# Fitting a nanobody to an acidic helical surface of a PIN domain

The site on this PIN domain-containing protein from Planctomycetota posed a problem of mixed chemistry. Methionine, leucine, phenylalanine and alanine side chains lay among aspartates and glutamates on a largely helical surface. A binder had to cover the nonpolar groups while accommodating carboxylates that are costly to strip of water. All structures and binding effects described here were computed, not measured.

Target sequence: MTENKILTYVDANILIAAARGRDDIHQRAMKILDDPNREFTASEFLRLEVLPKPLFNKLNDEAEFYEAFFETIEKWASNFQDIVKDAYKYAVRHGLSALDALHVASALTVGADEFVTGEKPTKPINSVSALKIHSIHSE

Starting nanobody: DVQLQASGGGSVQAGGSLRLSCVASQNISAFHILGWYRQVPGSQRERVALIFGRRTAQAGSVEGRFTISRDNAKNSIYLQMNNLKPEDSAVYYCRAFDSGDYWGQGTQVTVSS

Co-folded model of the target and the binder:
């Protein structure tokens, strides 16, 4: 049963801002994550980006935040070989870093309505017209 | 430090219902992550249900049967357990997590066939 929620893929910097800080970007990231009108989706690329470093450095509070977020995710991007192929194309077309390209391709593959990032609106990821990109950098 | 007091366990027949309660010594509105876990002797503790902000998740084995909720005014976390099965028999622990990690003492649930 669908509740007319916006299916949202968040960039790693959204999760990091939510898990670490208490500044304006942290508050804006938490506002996204606590929005009742949004349902979140993710990929194993996102998990790989945010979890290993805090686990290695014994930052258990930060790691538990990410693990709890991922536990609420019902829709996970899959078809990893196709995602990597598409990520390459988006990286070439838009000048994206490898991880940004993988996140864009994952969001498209899972059918996300929205991609939320903490990057500046002038950054290449904001030129991807195939996704509705929402930047919280300057809100 | 936060103290969590779990209650509501007991013995029921298969198909029955129980409601577990967990009362915190402090205002739980500050906790972004709340949960219920269970453990059978000789096994690892497993997550049963989770609240992350405004969202909930349930383990697949209990989906559709168990519902986690919170009542910030009563500093309480609940687990409504319906259509109980013998395999649900375990000690159930509540958890509150934010800048610290706090666990209740556990409450025994026993489901007979």
């Amino acid at each position: 049963m669908t509740e007319n929620k916006i299916l949202t893929y968040v960039d790693a910097n959204i999760l990091i801002a939510a898990a670490r800080g208490r500044d304006d970007i942290h508050q804006r990231a938490m506002k996204i994550l606590d929005d009742p009108n949004r349902e979140f989706t993710a990929s194993e690329f996102l998990r790989l980006e945010v979890l290993p470093k805090p686990l290695f450095n014994k930052l258990n509070d930060e790691a538990e935040f990410y693990e709890a977020f991922f536990e609420t995710i019902e829709k996970w991007a899959s078809n990893f070989q196709d995602i990597v192929k598409d990520a390459y194309k988006y990286a070439v077309r838009h000048g994206l870093s490898a991880l940004d390209a993988l996140h864009v391709a994952s969001a498209l593959t899972v059918g996300a309505d929205e991609f939320v990032t903490g990057e500046k609106p002038t950054k290449p990821i904001n030129s991807v017209s195939a996704l509705k990109i929402h930047s919280i950098h300057s809100e | 430090d936060v103290q969590l007091q779990a209650s509501g366990g007991g013995s029921v027949q298969a198909g029955g219902s129980l409601r577990l309660s967990c009362v915190a010594s402090q205002n739980i509105s500050a906790f972004h992550i709340l949960g219920w876990y269970r453990q059978v002797p000789g096994s690892q503790r497993e997550r049963v249900a989770l609240i992350f902000g405004r969202r909930t998740a349930q383990a697949g084995s209990v989906e559709g049967r168990f519902t986690i909720s919170r009542d910030n005014a009563k500093n309480s976390i609940y687990l409504q357990m319906n259509n109980l099965k013998p395999e649900d028999s375990a000690v159930y622990y509540c958890r509150a997590f934010d800048s610290g990690d706090y666990w209740g003492q556990g409450t025994q649930v026993t489901v007979s066939s």

Numbering runs sequentially along each chain and follows no antibody scheme. Every substitution was made in the nanobody, and each variant was compared with the template, the best design up to that point.

## 1. I33L + L50E

Ile33 in the binder's CDR1 packed against target Phe65 and Ala68, and Leu50 in CDR2 against Ala68 and Glu71. Replacing both was expected to hurt badly, and no reliable pose emerged. A glutamate beside target Glu71 would plausibly be repelled, though the reshaped side chain at 33 may have contributed.

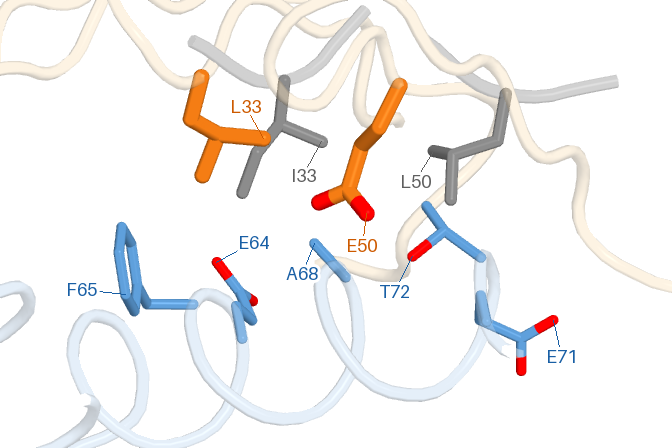
I33L + L50E near target Phe65, Ala68 and Glu71, with old side chains in gray, new ones in orange and target residues in blue. Dashes in these pictures mark polar contacts in a single prediction; the text counts only contacts that most of the models share.

## 2. F52L + A57S

In CDR2, Phe52 lay across target Phe65, Ala68, Phe69 and Thr72, while Ala57 touched Glu71 and Thr72. This pair was expected to reduce affinity sharply. The complex could not be modelled with confidence, but a smaller side chain on the aromatic patch and a hydroxyl in a close contact were both possible causes.

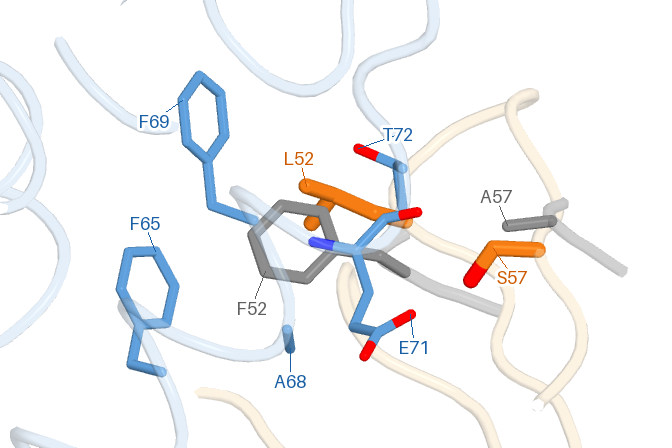
F52L + A57S beside target Phe65, Ala68, Phe69, Glu71 and Thr72.

## 3. F52L + S99N

The same replacement of the Phe52 ring was paired with a change at CDR3 Ser99, which only grazed target Asp61. The combination was expected to hurt, and its pose was uncertain. Phe52 had much more contact to lose, making it the likelier source of the penalty.

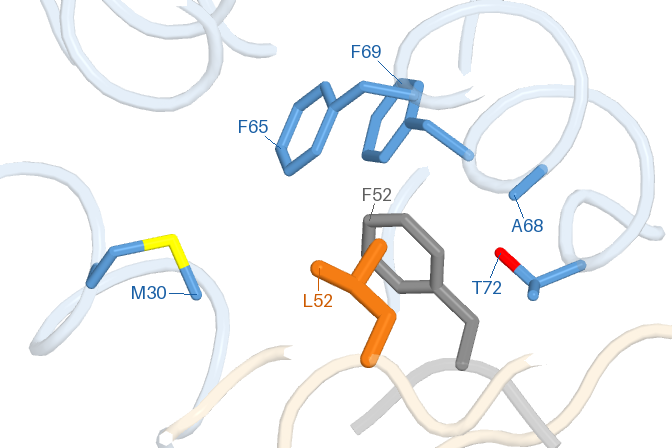
F52L with target Met30, Phe65, Ala68, Phe69 and Thr72.

## 4. I33T + F52G

Binder Ile33 and Phe52 both covered target Phe65 and Ala68, with the ring extending to Phe69 and Thr72. A large loss of affinity was expected, and no convincing binding mode remained. Threonine is smaller and more polar than isoleucine, and glycine has no side chain, so the patch probably lost much of its cover.

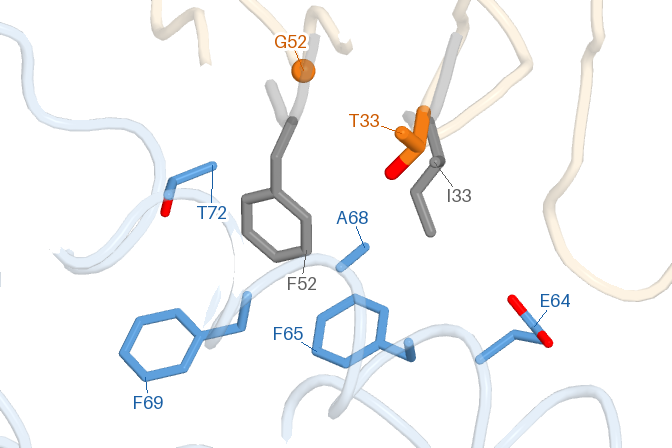
I33T + F52G laid onto the template's pose, near target Phe65, Ala68, Phe69 and Thr72.

## 5. S99D

Binder Ser99, in marginal contact with target Asp61, was changed alone. Aspartate was expected to reduce affinity and left the pose unresolved. Repulsion between neighboring carboxylates was the simplest explanation: even a peripheral residue can feel the target's charge.

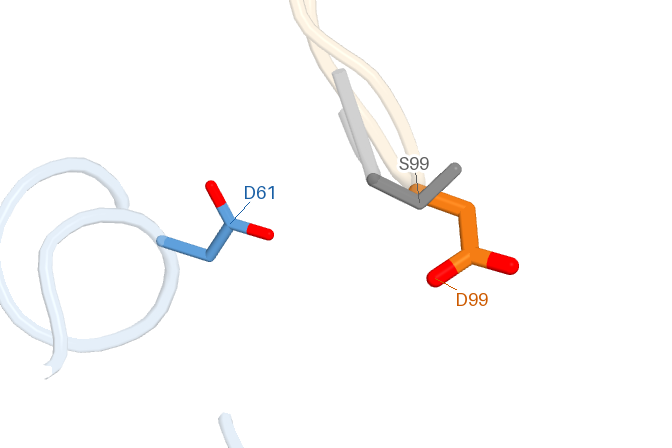
S99D next to target Asp61.

## 6. R54S + F97I

Arg54 in CDR2 hydrogen-bonded to the backbone of target Asp34 and rested on Pro36, while Phe97 in CDR3 packed against Asp61 and Glu64. Predicted affinity was essentially unchanged, and the template stayed.

Ser54 kept the Pro36 contact without the hydrogen bond, and Ile97 only brushed Glu64. Binder Arg55 traded a hydrogen bond to the target's Arg38 backbone for one to Thr72. Neither large side chain seemed essential, unless opposing effects cancelled.

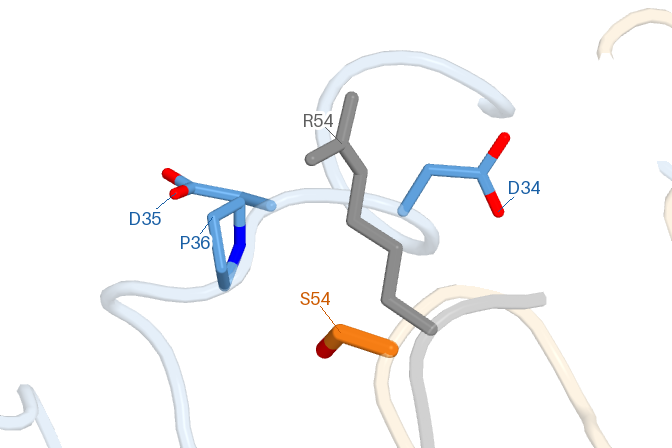
R54S alongside target Asp34, Asp35 and Pro36.

## 7. F52L

Here the binder's Phe52, seated on target Phe65, Ala68, Phe69 and Thr72, was the only residue changed. Leucine was expected to hurt, again without a trustworthy pose. Hydrophobicity alone was apparently insufficient, perhaps because leucine cannot span the patch as a flat ring does.

This could account for variant 3, and it suggested that A57S added to the larger loss in variant 2.

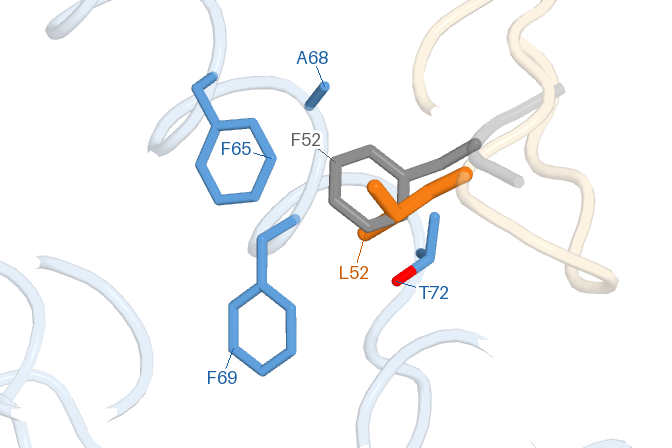
F52L facing target Phe65, Ala68, Phe69 and Thr72.

## 8. L50F + F52N

Binder Leu50 touched target Ala68 and Glu71, next to the patch under Phe52. Placing the ring at 50 and an amide at 52 was expected to reduce affinity greatly. No dependable pose was found. Asparagine probably suited the nonpolar patch poorly, and a nearby ring did not rescue it, although the effect of L50F itself was unknown.

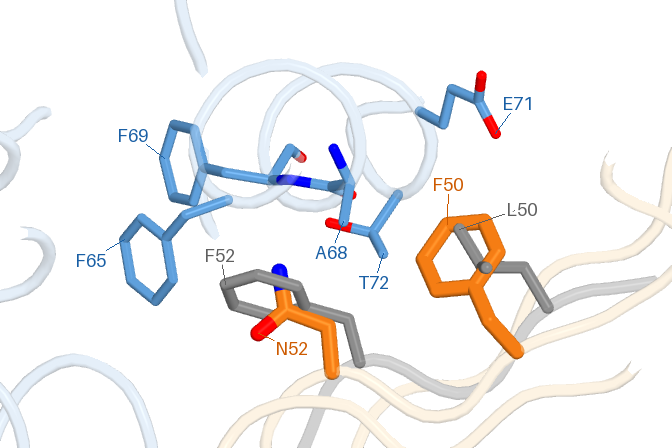
L50F + F52N against target Phe65, Ala68, Phe69, Glu71 and Thr72.

## 9. G53L

Gly53 in CDR2 made only glancing contact with target Asp34. Leucine here was expected to enhance affinity greatly, and this variant became the template.

The new side chain packed against target Met30, Leu33 and Asp34, presumably burying nonpolar surface that glycine had left uncovered. Binder Arg54 also gained packing and a salt bridge with Asp34, while Arg55 lost its hydrogen bond to the target's Arg38 backbone.

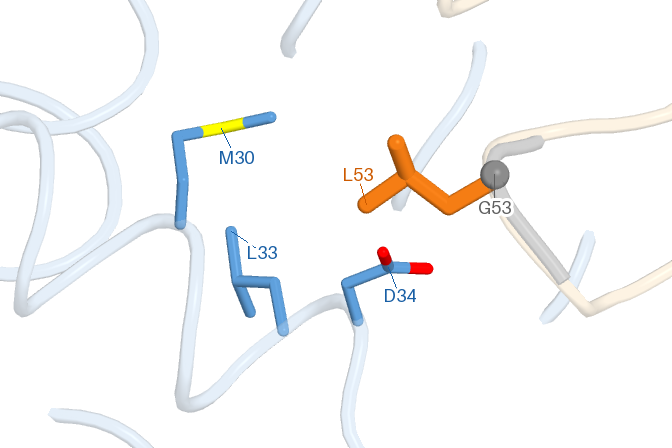
G53L with target Met30, Leu33 and Asp34.

## 10. F97A + D101G

In CDR3, Phe97 lay against target Asp61 and Glu64, whereas Asp101 had no persistent contact. Together these substitutions were expected to help, and both joined G53L in the template.

Ala97 only grazed Glu64 and Gly101 made no steady contact, so new packing at these positions did not explain the gain. Taking a ring off two carboxylates, removing a negative charge or relaxing the loop might each have played a part.

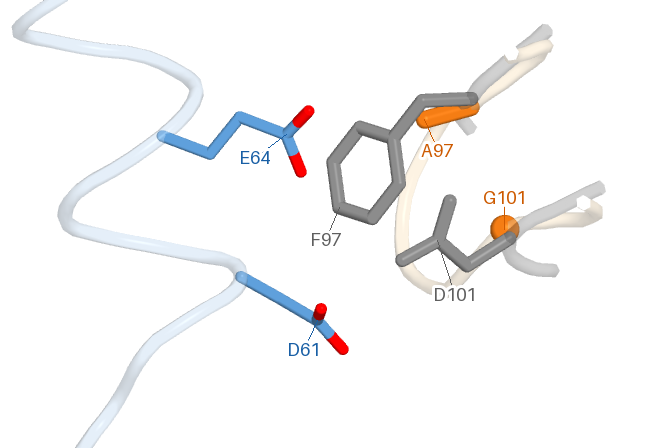
F97A + D101G, shown with target Asp61 and Glu64.

## 11. R95P + D98N

Arg95 in CDR3 formed a salt bridge with target Glu64, and binder Asp98 had no regular partner. The double substitution was expected to reduce affinity and was set aside.

Pro95 made no lasting contact, Asn98 just reached Asp61, and binder Phe52 regained a contact with Thr72. Loss of the salt bridge was a likely cause, but proline could also have distorted the base of the loop, and D98N was not tested alone.

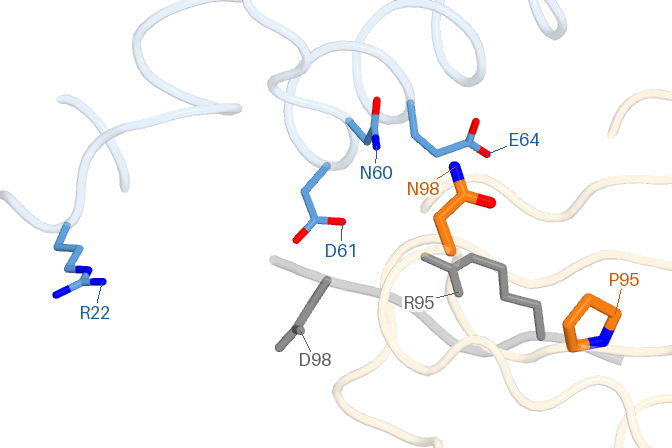
R95P + D98N near target Arg22, Asn60, Asp61 and Glu64.

## 12. H32S + R54A

His32 in CDR1 packed on target Met30. Binder Arg54 touched Asp34 and Pro36, engaging Asp34 through a salt bridge and a hydrogen bond to its backbone. Shortening both was expected to make little difference, so the template stood.

Ser32 skimmed Met30 and Phe65, while Ala54 stayed on Pro36 and hydrogen-bonded to Asp34 through its own backbone. Elsewhere, binder Phe52 picked up Thr72 and framework Arg47 lost a salt bridge to Glu64. The arginine's charge at 54 appeared dispensable.

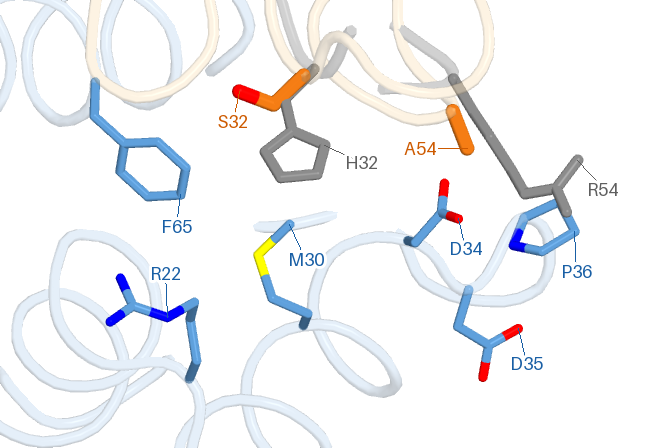
H32S + R54A among target Met30, Asp34, Pro36 and Phe65.

## 13. R54S + R55Q

Binder Arg54 engaged target Asp34 and Pro36. Its neighbor Arg55 hydrogen-bonded to the backbone of target Leu33 and Arg38 and packed on Phe40 and Thr72. No appreciable change in affinity was expected, and neither substitution was kept.

Ser54 packed on Asp34 and Pro36 and hydrogen-bonded to Asp34 and the Asp35 backbone. Gln55 preserved the packing and the Arg38 bond, suggesting that reach and hydrogen bonding mattered more here than charge. The binder's Arg47 lost Glu64, and its Ala57 lost Glu71.

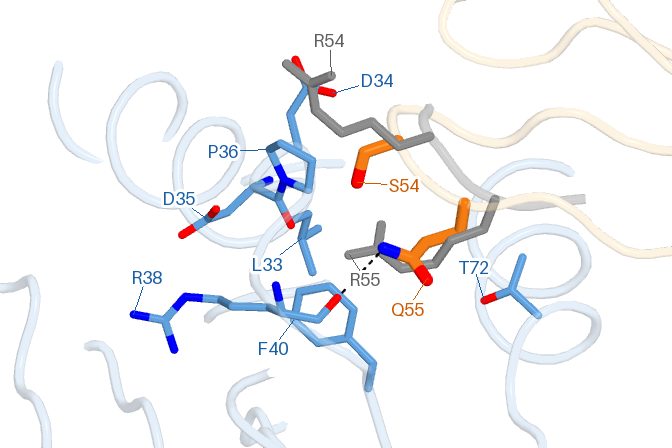
R54S + R55Q with target Leu33, Asp34, Asp35, Pro36, Arg38, Phe40 and Thr72.

## 14. S99I

In this template, binder Ser99 lightly touched target Arg22 and Asp61. Isoleucine was expected neither to help nor to hurt, and was not adopted.

Ile99 packed against Arg22, which also formed a salt bridge with binder Asp98. These peripheral contacts may have been too exposed to add much. Alongside variant 5, this suggested that the position tolerated bulk better than negative charge.

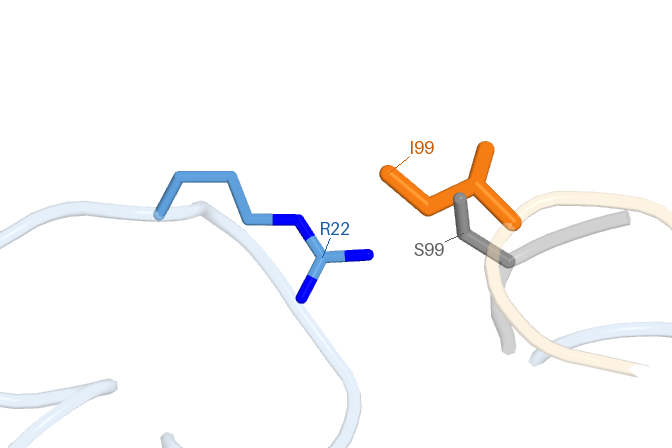
S99I beside target Arg22.

## 15. H32K

Binder His32, resting on target Met30, became lysine. Predicted affinity stayed about level, leaving the template in place. Lys32 packed on Met30 and Phe65, probably through its aliphatic stem, but formed no salt bridge. With serine also tolerated in variant 12, the position looked permissive.

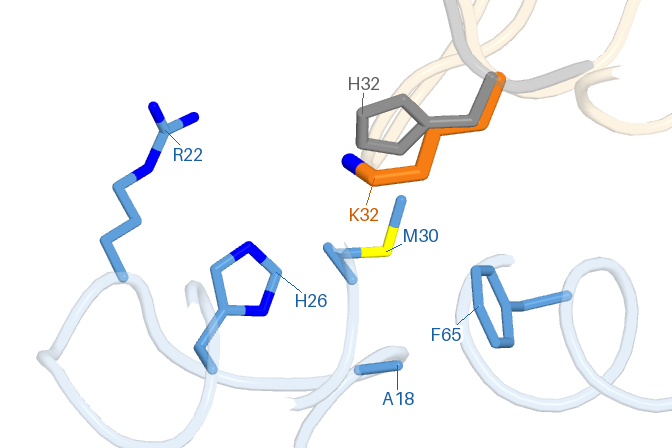
H32K near target Arg22, Met30 and Phe65.

## 16. I33M + L50I

Binder Ile33 now packed on target Glu64 and Ala68, and Leu50 on Ala68 and Glu71. These exchanges were expected to leave affinity much the same and were not carried forward.

Met33 retained both contacts, while Ile50 kept only Ala68. Binder Arg47 switched a salt bridge from Glu64 to Glu67 and packed on Glu71, and Arg95 gained a bridge to Asp61. Similar nonpolar side chains seemed acceptable, which cast further suspicion on the glutamate in variant 1.

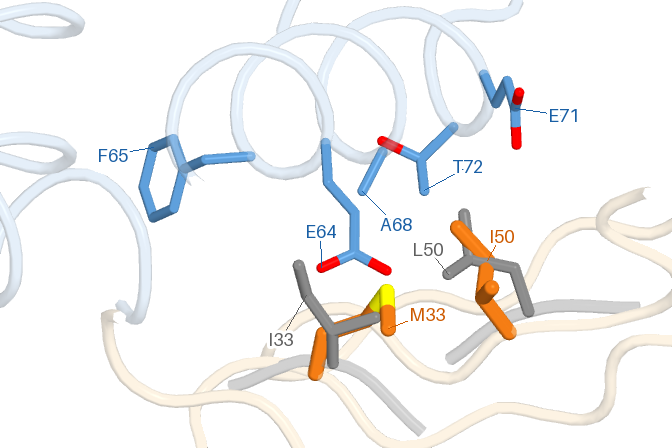
I33M + L50I along target Glu64, Phe65, Ala68, Glu71 and Thr72.

## What the target asked of a binder

The best design was variant 10, carrying G53L + F97A + D101G. It had a confidently modelled interface and was expected to bind far better than the starting nanobody.

Final sequence: DVQLQASGGGSVQAGGSLRLSCVASQNISAFHILGWYRQVPGSQRERVALIFLRRTAQAGSVEGRFTISRDNAKNSIYLQMNNLKPEDSAVYYCRAADSGGYWGQGTQVTVSS

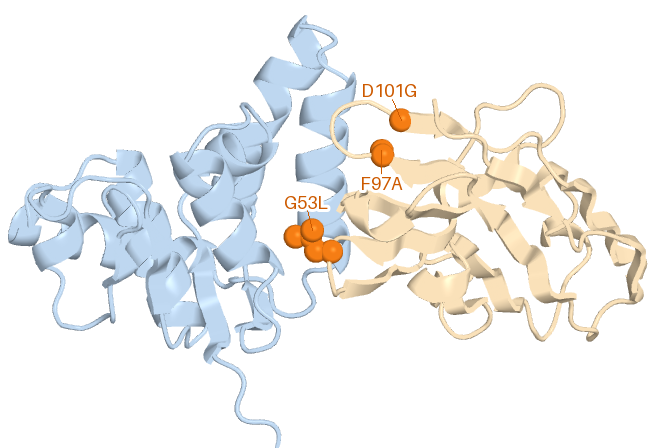
The final complex, with the target in pale blue, the binder in pale orange and side chains that differ from the start as orange spheres.

The predictions favored a nonpolar center built on CDR2: an aromatic ring at binder position 52 over target Phe65, Ala68 and Phe69, and leucine at 53 against Met30, Leu33 and Asp34. Medium-sized nonpolar residues at binder positions 33 and 50 flanked target Ala68, and alanine at 57 fitted against Glu71 and Thr72.

Around that center, the modelled interface paired binder Arg95 with target Glu64, and Arg47 with Glu64 and Glu71, although Arg47 was never substituted. Position 55 accepted a long hydrogen-bond donor, arginine or glutamine, while 32 and 54 were forgiving. Small residues at 97 and 101 were favored as a pair.

The changes to avoid, according to the predictions, were removing the ring at binder position 52 and placing a carboxylate at 99, near target Asp61. Glutamate at 50, serine at 57 and proline at 95 were also suspect, though each was seen only together with another substitution.